The target is MraZ, a transcriptional regulator from Planctomycetota; the sequence used here may be a single domain of it. The site is a mixed surface of helices, strands and loops, and the binder is a minibinder of 85 residues.

Target sequence: MLFLTGSADHNIDEKNRLAIPSKYRNRLEPDRDGKGFYLTIGLPKSCLRLYTEREFERQAAERRPHLLQPQASTVFNRNFFALAEFVEPDSQGRIVVPERLMRISELPREVVITGAGAFLEIRPRGGFDPEIKEFVEHYDEHYERALKAESGTRRQPDPETESG

Starting binder: SEEPEYGVLVVRPKSEEEYEAVKRIIEEEARRNGEEFYQESRAAFTSADGKPLENPRGLAWVSDRIYERVARRLRELGVKHVLRR

Backbone model:
Amino acid sequence: MLFLTGSADHNIDEKNRLAIPSKYRNRLEPDRDGKGFYLTIGLPKSCLRLYTEREFERQAAERRPHLLQPQASTVFNRNFFALAEFVEPDSQGRIVVPERLMRISELPREVVITGAGAFLEIRPRGGFDPEIKEFVEHYDEHYERALKAESGTRRQPDPETESG
Amino acid sequence: SEEPEYGVLVVRPKSEEEYEAVKRIIEEEARRNGEEFYQESRAAFTSADGKPLENPRGLAWVSDRIYERVARRLRELGVKHVLRR
């Protein structure tokens, strides 16, 4: 199973092309992962997520209609999947970020690509190091907060923490 | 309640015309069985910058009640496909 970690600084060029870092590309196998990718709105929406073809298909199967609440989750899934786009890397390992996703995310040209386990995340570069520094400096508080969320009651995300 | 189980049908159409035929087949079989057609991620035949995609893909949720008939009709058209569960 593919498990993606680490980070790499990259740039989105004037034609919205983004190179997939070689350390991630070198771990991909066409038969296991597919040859293309799905690019989706991330969390927060200022980020994008890049899934391998197979991983996205697997996650779509987990979100089948009968496994989701018909009303609220159907609205989310309908729009989330309508905005997801299939992209293929060129011979140099670059994908084109669709203009609609660029507009929604407002991503700068300077990005960082991070491994997030099952997918890559494309994030604004300018906030990355400060965010990591804050996380490390307050790690115990973040850890406690994460434990409470895992043991707490099921809730919809607040608008301030999720913009989907 | 007694809802059908769904899988994700991944299709590899060779053209937009072929993809429209796939959608028609799924809608017909769903209607025949009293089911709604569910939203899918679309097959794309050009990238956002206008270049052709080499390997277009489409996704659709297809119930277990209609899958066998859909798959048979896709095979008759020569459309590559696979079901993910």

The site includes the target's helical residues from E53 to R63, the loop from R64 to L67, and a strand that leads through F86 into the loop from E88 to S91. All structures and outcomes below come from a structure prediction model, and real binding may differ.

## Mutant 1: position 47

Replacing S with R at position 47, in a binder loop, is predicted to boost binding greatly. The starting design has no reliable placement on the target, whereas the mutant settles with R47 against the target's E88 and D90. A long, positively charged side chain suits this acidic loop and probably anchors the binder in a way that serine cannot. This mutant becomes the best design so far.

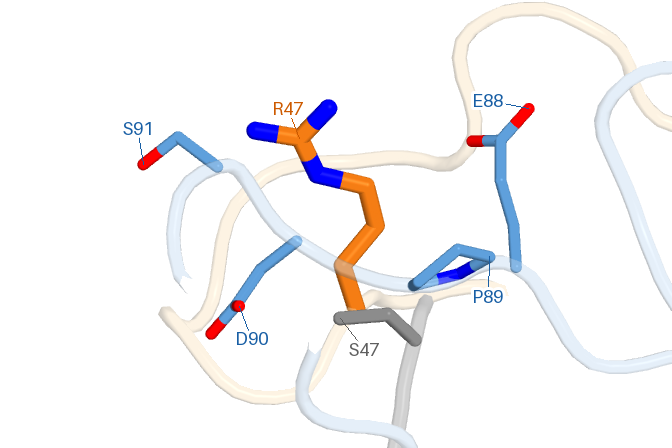
S to R at position 47 near target E88 and D90, with the old binder overlaid on the new pose; the old side chain is gray, the new one orange and the target's residues blue. The close-ups each come from a single predicted structure, whose polar contacts are dashed; the text goes by what most predictions agree on, which may be fewer bonds.

## Mutant 2: positions 3, 43 and 53

With E to F at position 3, A to S at position 43 and L to A at position 53, the design outperforms the best so far in silico. All three sit in binder loops. E3 rests only on the target's L67, while F3 spreads across P65, H66 and L67, a largely nonpolar patch suited to an aromatic ring.

The other replacements give up contact. Position 43 loses its backbone hydrogen bond to target E85 and its packing on P98, and position 53 leaves F86 and only grazes E88. Nearby, binder R42 gains a backbone hydrogen bond with target A84. F3 is a plausible source of the gain, but its effect is not isolated. All three replacements are carried forward.

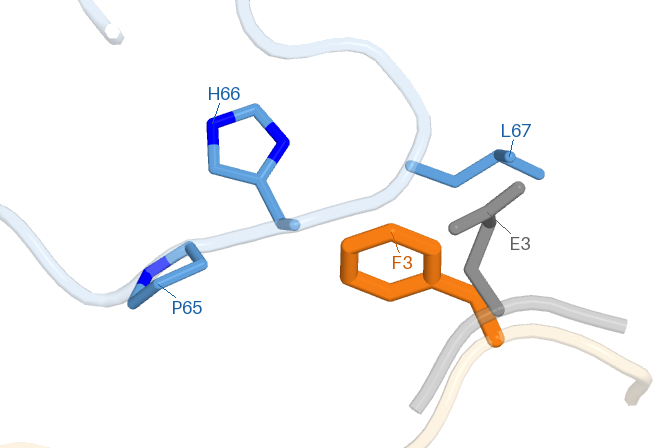
E to F at position 3, beside target P65, H66 and L67.

## Mutant 3: positions 48, 54 and 57

Predicted affinity falls sharply with A to F at position 48, E to R at position 54 and R to Q at position 57, all in loops. A48 nestles among the target's R17, D90, R94 and I95. The bulkier F48 keeps R17 and D90 but trades the other two for V96, and neighboring R47 loses its salt bridge to target E88. This suggests that the ring pushes the loop out of place.

Q57 hydrogen-bonds to target Y38 and E53 but cannot reproduce the salt bridge from R57 to E53. R54 keeps the backbone hydrogen bond to E88. The blame cannot be divided among the replacements, and none is kept.

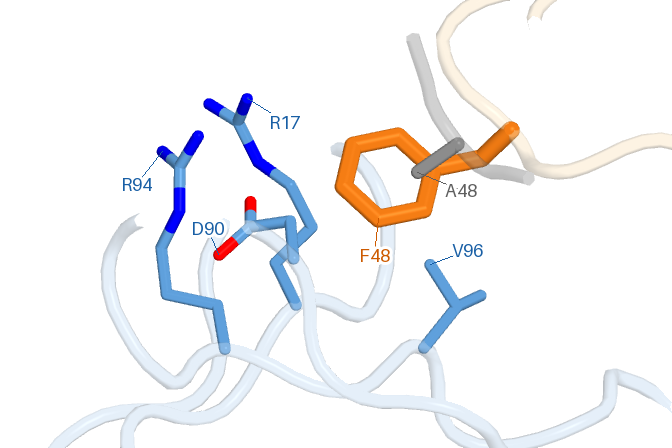
A to F at position 48 near target R17, D90, R94 and V96, with the old binder overlaid on the new pose.

## Mutant 4: position 18

Changing E to A at position 18 leaves predicted binding essentially unchanged. The position lies in the binder's first helix, where neither side chain makes lasting contact with the target. The best design so far keeps E18.

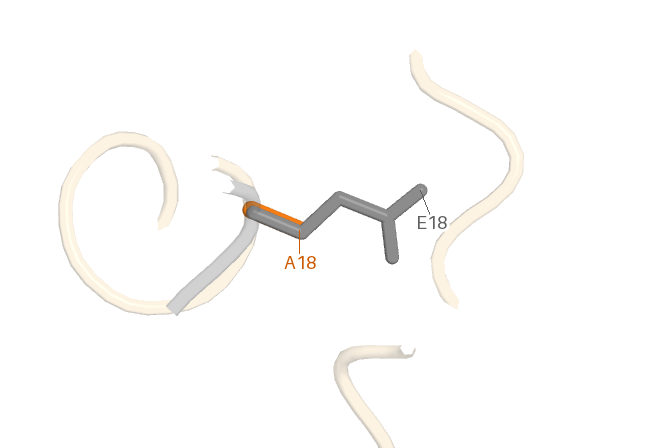
E to A at position 18, with no target residue near enough to draw.

## Mutant 5: positions 37, 54 and 61

The combination of F to L at position 37, E to S at position 54 and W to F at position 61 is a poorer predicted binder. W61, on the binder's second strand, lies against target A60, R63, R64, P65, N77 and F81 and hydrogen-bonds to the backbone of A60. Phenylalanine is smaller and lacks the ring NH, and F61 loses both that bond and the contact with N77.

In the loops, L37 gains a backbone hydrogen bond to target R78 and S54 keeps the one to E88. The loss of tryptophan is therefore the likeliest cause, though it is not tested alone. The mutant is set aside.

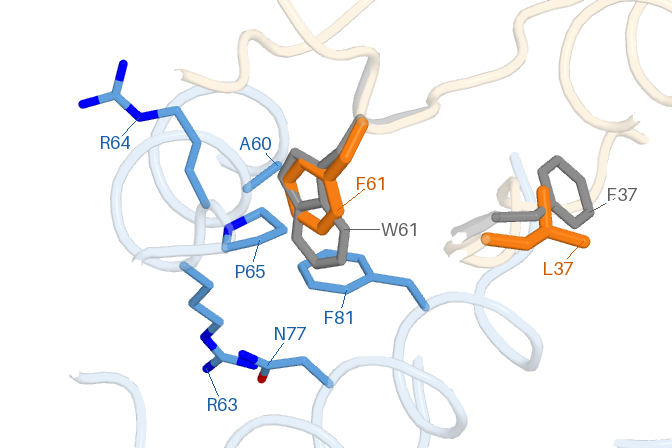
W to F at position 61 and F to L at position 37, with target A60, R63, R64, P65, N77 and F81.

## Mutant 6: position 6

Y to F at position 6, on the binder's first strand, performs about as well in silico as the best design so far. The ring still lies on target P65, although a backbone hydrogen bond to R64 disappears. The tyrosine hydroxyl seems dispensable, but removing it brings no advantage, so Y6 stays.

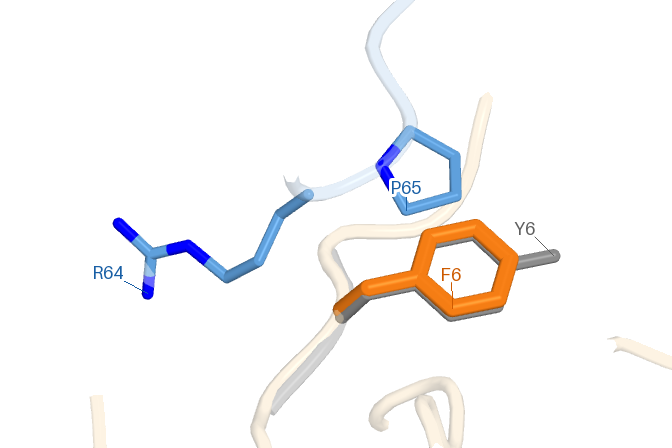
Y to F at position 6, beside target R64 and P65.

## Mutant 7: positions 6, 59 and 85

Together, Y to F at position 6, L to Y at position 59 and R to W at position 85 are predicted to diminish binding greatly. F6 is neutral alone, which points toward the other two. On the second strand, L59 touches target Y38, while Y59 also reaches F56 and hydrogen-bonds to E57. Loop position 85 only brushes target R64 as either residue.

Binder Q39 loses its contact with target A82, but the contacts do not account for so large a drop. A richer set of contacts evidently need not mean a better design, and these replacements are dropped.

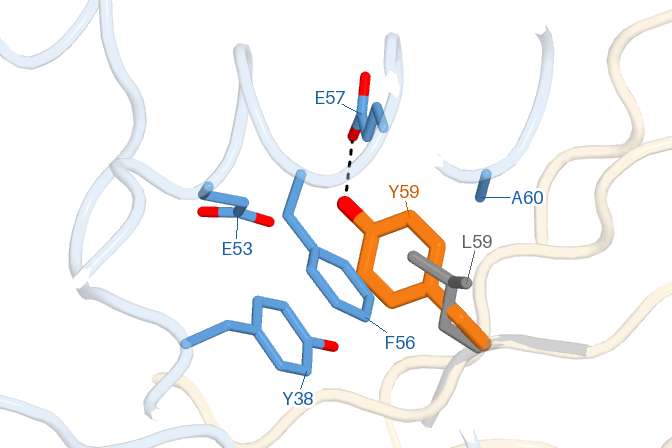
L to Y at position 59, among target Y38, E53, F56, E57 and A60.

## Mutant 8: positions 6, 48 and 84

A mutant with Y to V at position 6, A to Q at position 48 and R to H at position 84 underperforms badly in silico. It has no dependable pose, so only the earlier contacts can guide an explanation. V6 removes the ring that lies on target P65, and Q48 puts a longer side chain into the space by R17 and I95. H84, on the third strand, gives up the arginine that forms a salt bridge with target E57. Any of these could matter, and none is retained.

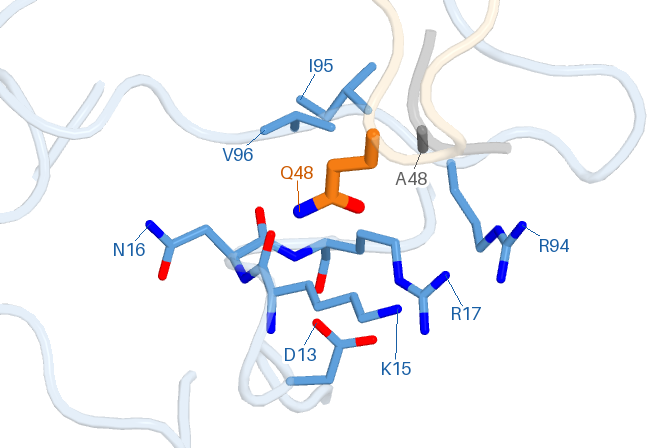
A to Q at position 48, overlaid on the earlier design's pose near target R17, R94, I95 and V96.

## Mutant 9: position 54

E to L at position 54 makes a much poorer predicted binder. The model can no longer place it with confidence. E54 hydrogen-bonds to target E88 through its backbone, which leucine could also do, and leucine removes a clash of like charges, so the contacts do not explain the result. Perhaps a hydrophobic side chain is ill suited to this polar setting or alters the loop's shape. E54 remains.

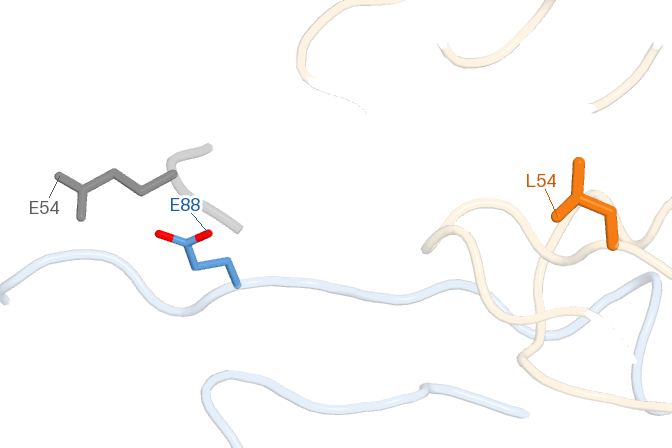
E to L at position 54, overlaid on the earlier design's pose beside target E88.

## Mutant 10: positions 48, 55 and 57

When A to I at position 48 is combined with N to S at position 55 and R to Q at position 57, predicted affinity falls steeply. No trustworthy pose emerges. In the best design so far, loop residue N55 rests on target K35 and hydrogen-bonds through its backbone to E88, and serine may be too short to reach K35. As in mutant 3, position 48 grows and position 57 loses the charge that pairs with target E53, so these two changes are again confounded. The mutant is discarded.

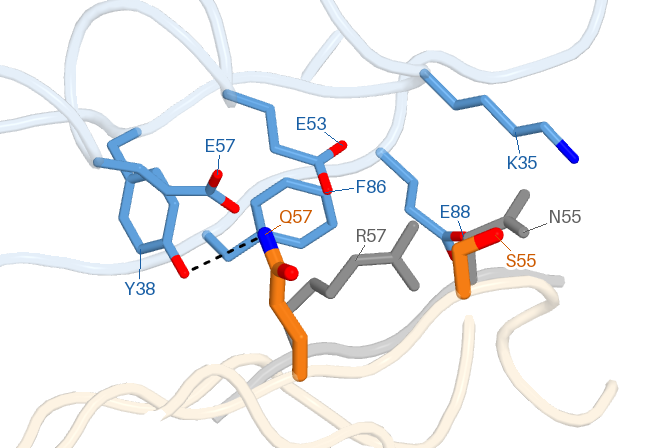
R to Q at position 57 and N to S at position 55, with target K35, Y38, E53, F86 and E88.

## Mutant 11: position 47

R to G at position 47 is predicted to diminish binding. The salt bridge to target E88 and the packing on D90 vanish, leaving glycine in faint contact with V96. Binder D49 also loses its backbone hydrogen bond to D90, and N55 shifts from target K35 toward E88. Like mutant 1, this single replacement supports the idea that arginine holds the binder loop against the acidic patch. R47 is kept.

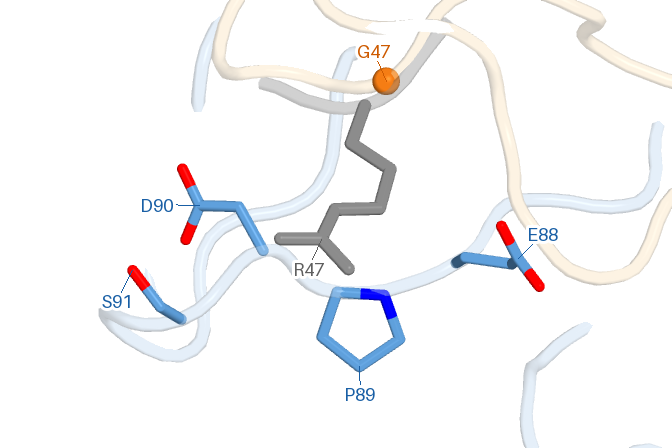
R to G at position 47, by target E88, P89, D90 and S91.

## Mutant 12: positions 48, 55 and 59

Replacing A with N at position 48, N with R at position 55 and L with W at position 59 yields a far poorer predicted binder. Its position on the target is unresolved. Each new side chain is larger: N48 may crowd target R94 and I95, R55 would bring a positive charge near K35, and W59 would need more room by Y38. Every enlargement of A48 has accompanied a large drop, though always alongside other replacements. None of these changes goes forward.

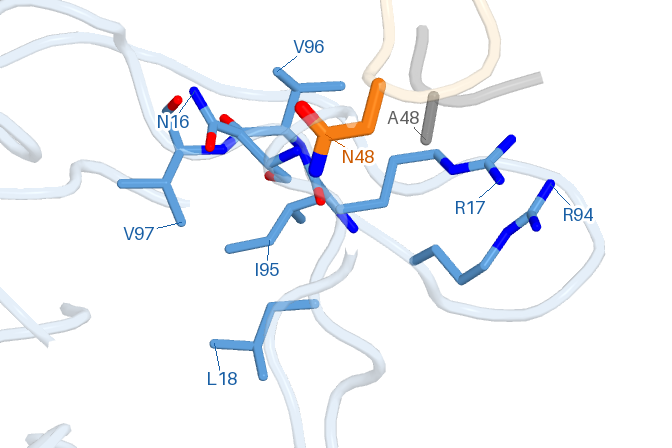
A to N at position 48, overlaid on the earlier design's pose near target R17, R94, I95 and V96.

## Mutant 13: position 37

Predicted affinity holds steady with F to M at position 37. Both side chains merely skim target R78, and binder Y6 gains some packing on R64. This loop position appears to tolerate another large nonpolar residue, and F37 stays.

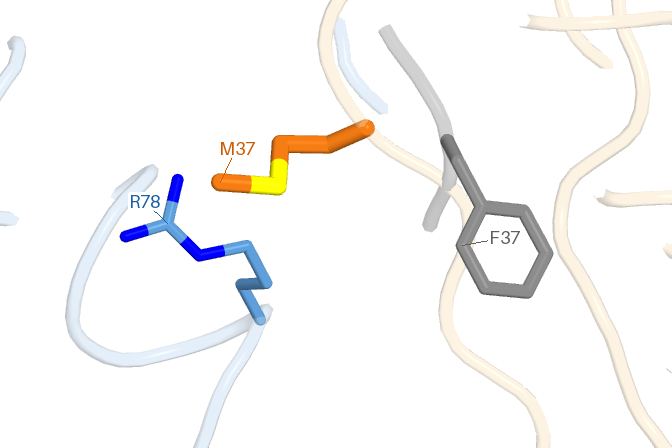
F to M at position 37, near target R78.

## Mutant 14: positions 18, 40 and 54

The mutant carrying E to A at position 18, E to L at position 40 and E to K at position 54 outperforms the best design so far in silico. Neither position 18 nor loop position 40 has a persistent target contact, and A18 is neutral alone. K54 keeps the backbone hydrogen bond to target E88 and removes the neighboring negative charge, without forming a salt bridge. Binder F37 now packs on target P65 and T74, and A53 on E88, while binder Y38 leaves P65.

Relief of charge repulsion by a side chain that remains polar is a reasonable explanation. It is uncertain, however, since L40 may contribute and the similarly charged R54 is part of the much poorer mutant 3. All three replacements are carried forward.

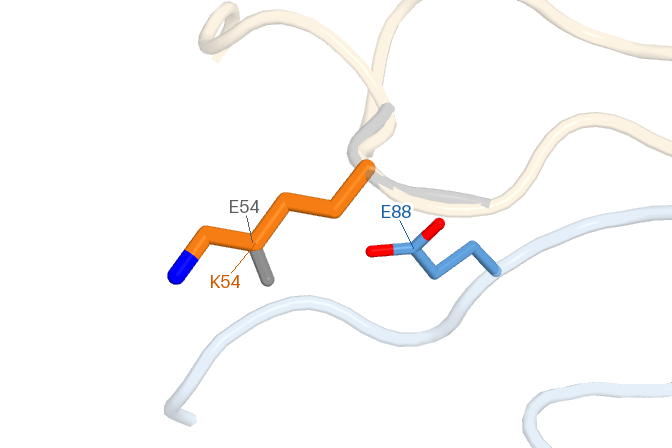
E to K at position 54, beside target E88.

## Mutant 15: positions 49, 57 and 84

D to Q at position 49, R to L at position 57 and R to T at position 84 together cause a large fall in predicted affinity. The binder loses its well-defined pose. Q49 would remove a like charge near target D90, but L57 and T84 cannot form the salt bridges to target E53 and E57. Losing both pairings on the same target helix plausibly outweighs any benefit, although no replacement is isolated. The mutant is not kept.

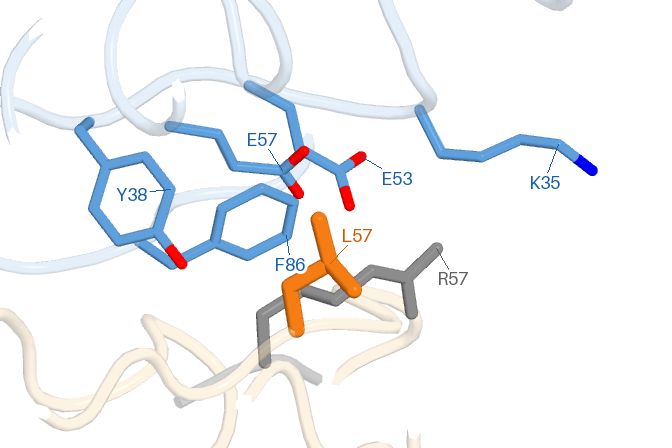
R to L at position 57, overlaid on the earlier design's pose near target Y38, E53, E57 and F86.

## The resulting design

Mutant 14 is the best overall, a far better predicted binder than the start, with a confidently modelled interface. It differs from the start by F3, A18, L40, S43, R47, A53 and K54.

Final binder: SEFPEYGVLVVRPKSEEAYEAVKRIIEEEARRNGEEFYQLSRSAFTRADGKPAKNPRGLAWVSDRIYERVARRLRELGVKHVLRR

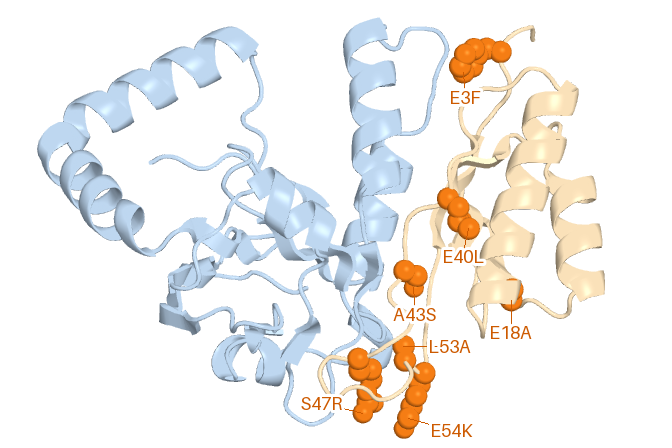
The whole final complex, with the target pale blue, the binder pale orange and the side chains that differ from the start as orange spheres.

## What the target wants

The predictions favor positive charge against the target's acidic patches. The firmest evidence is for binder R47 at target E88 and D90. Binder R57 at target E53 and binder R84 at target E57 also appear important, though each is only replaced in combination. Position 54, beside target E88, carries lysine in the best design and does badly as leucine.

Around the target's loop from R64 to L67, the predictions favor aromatic binder residues: F3, Y or F at position 6, and W61 with its hydrogen bond to target A60. Binder L59 lies against target Y38, F56 and E57, while the backbones of binder R42 and A44 pair with target A84 and F86.

The changes to avoid, as modelled, are removing the interface arginines, placing leucine at position 54 and, on the evidence of combined replacements, shrinking W61 or enlarging A48 or L59.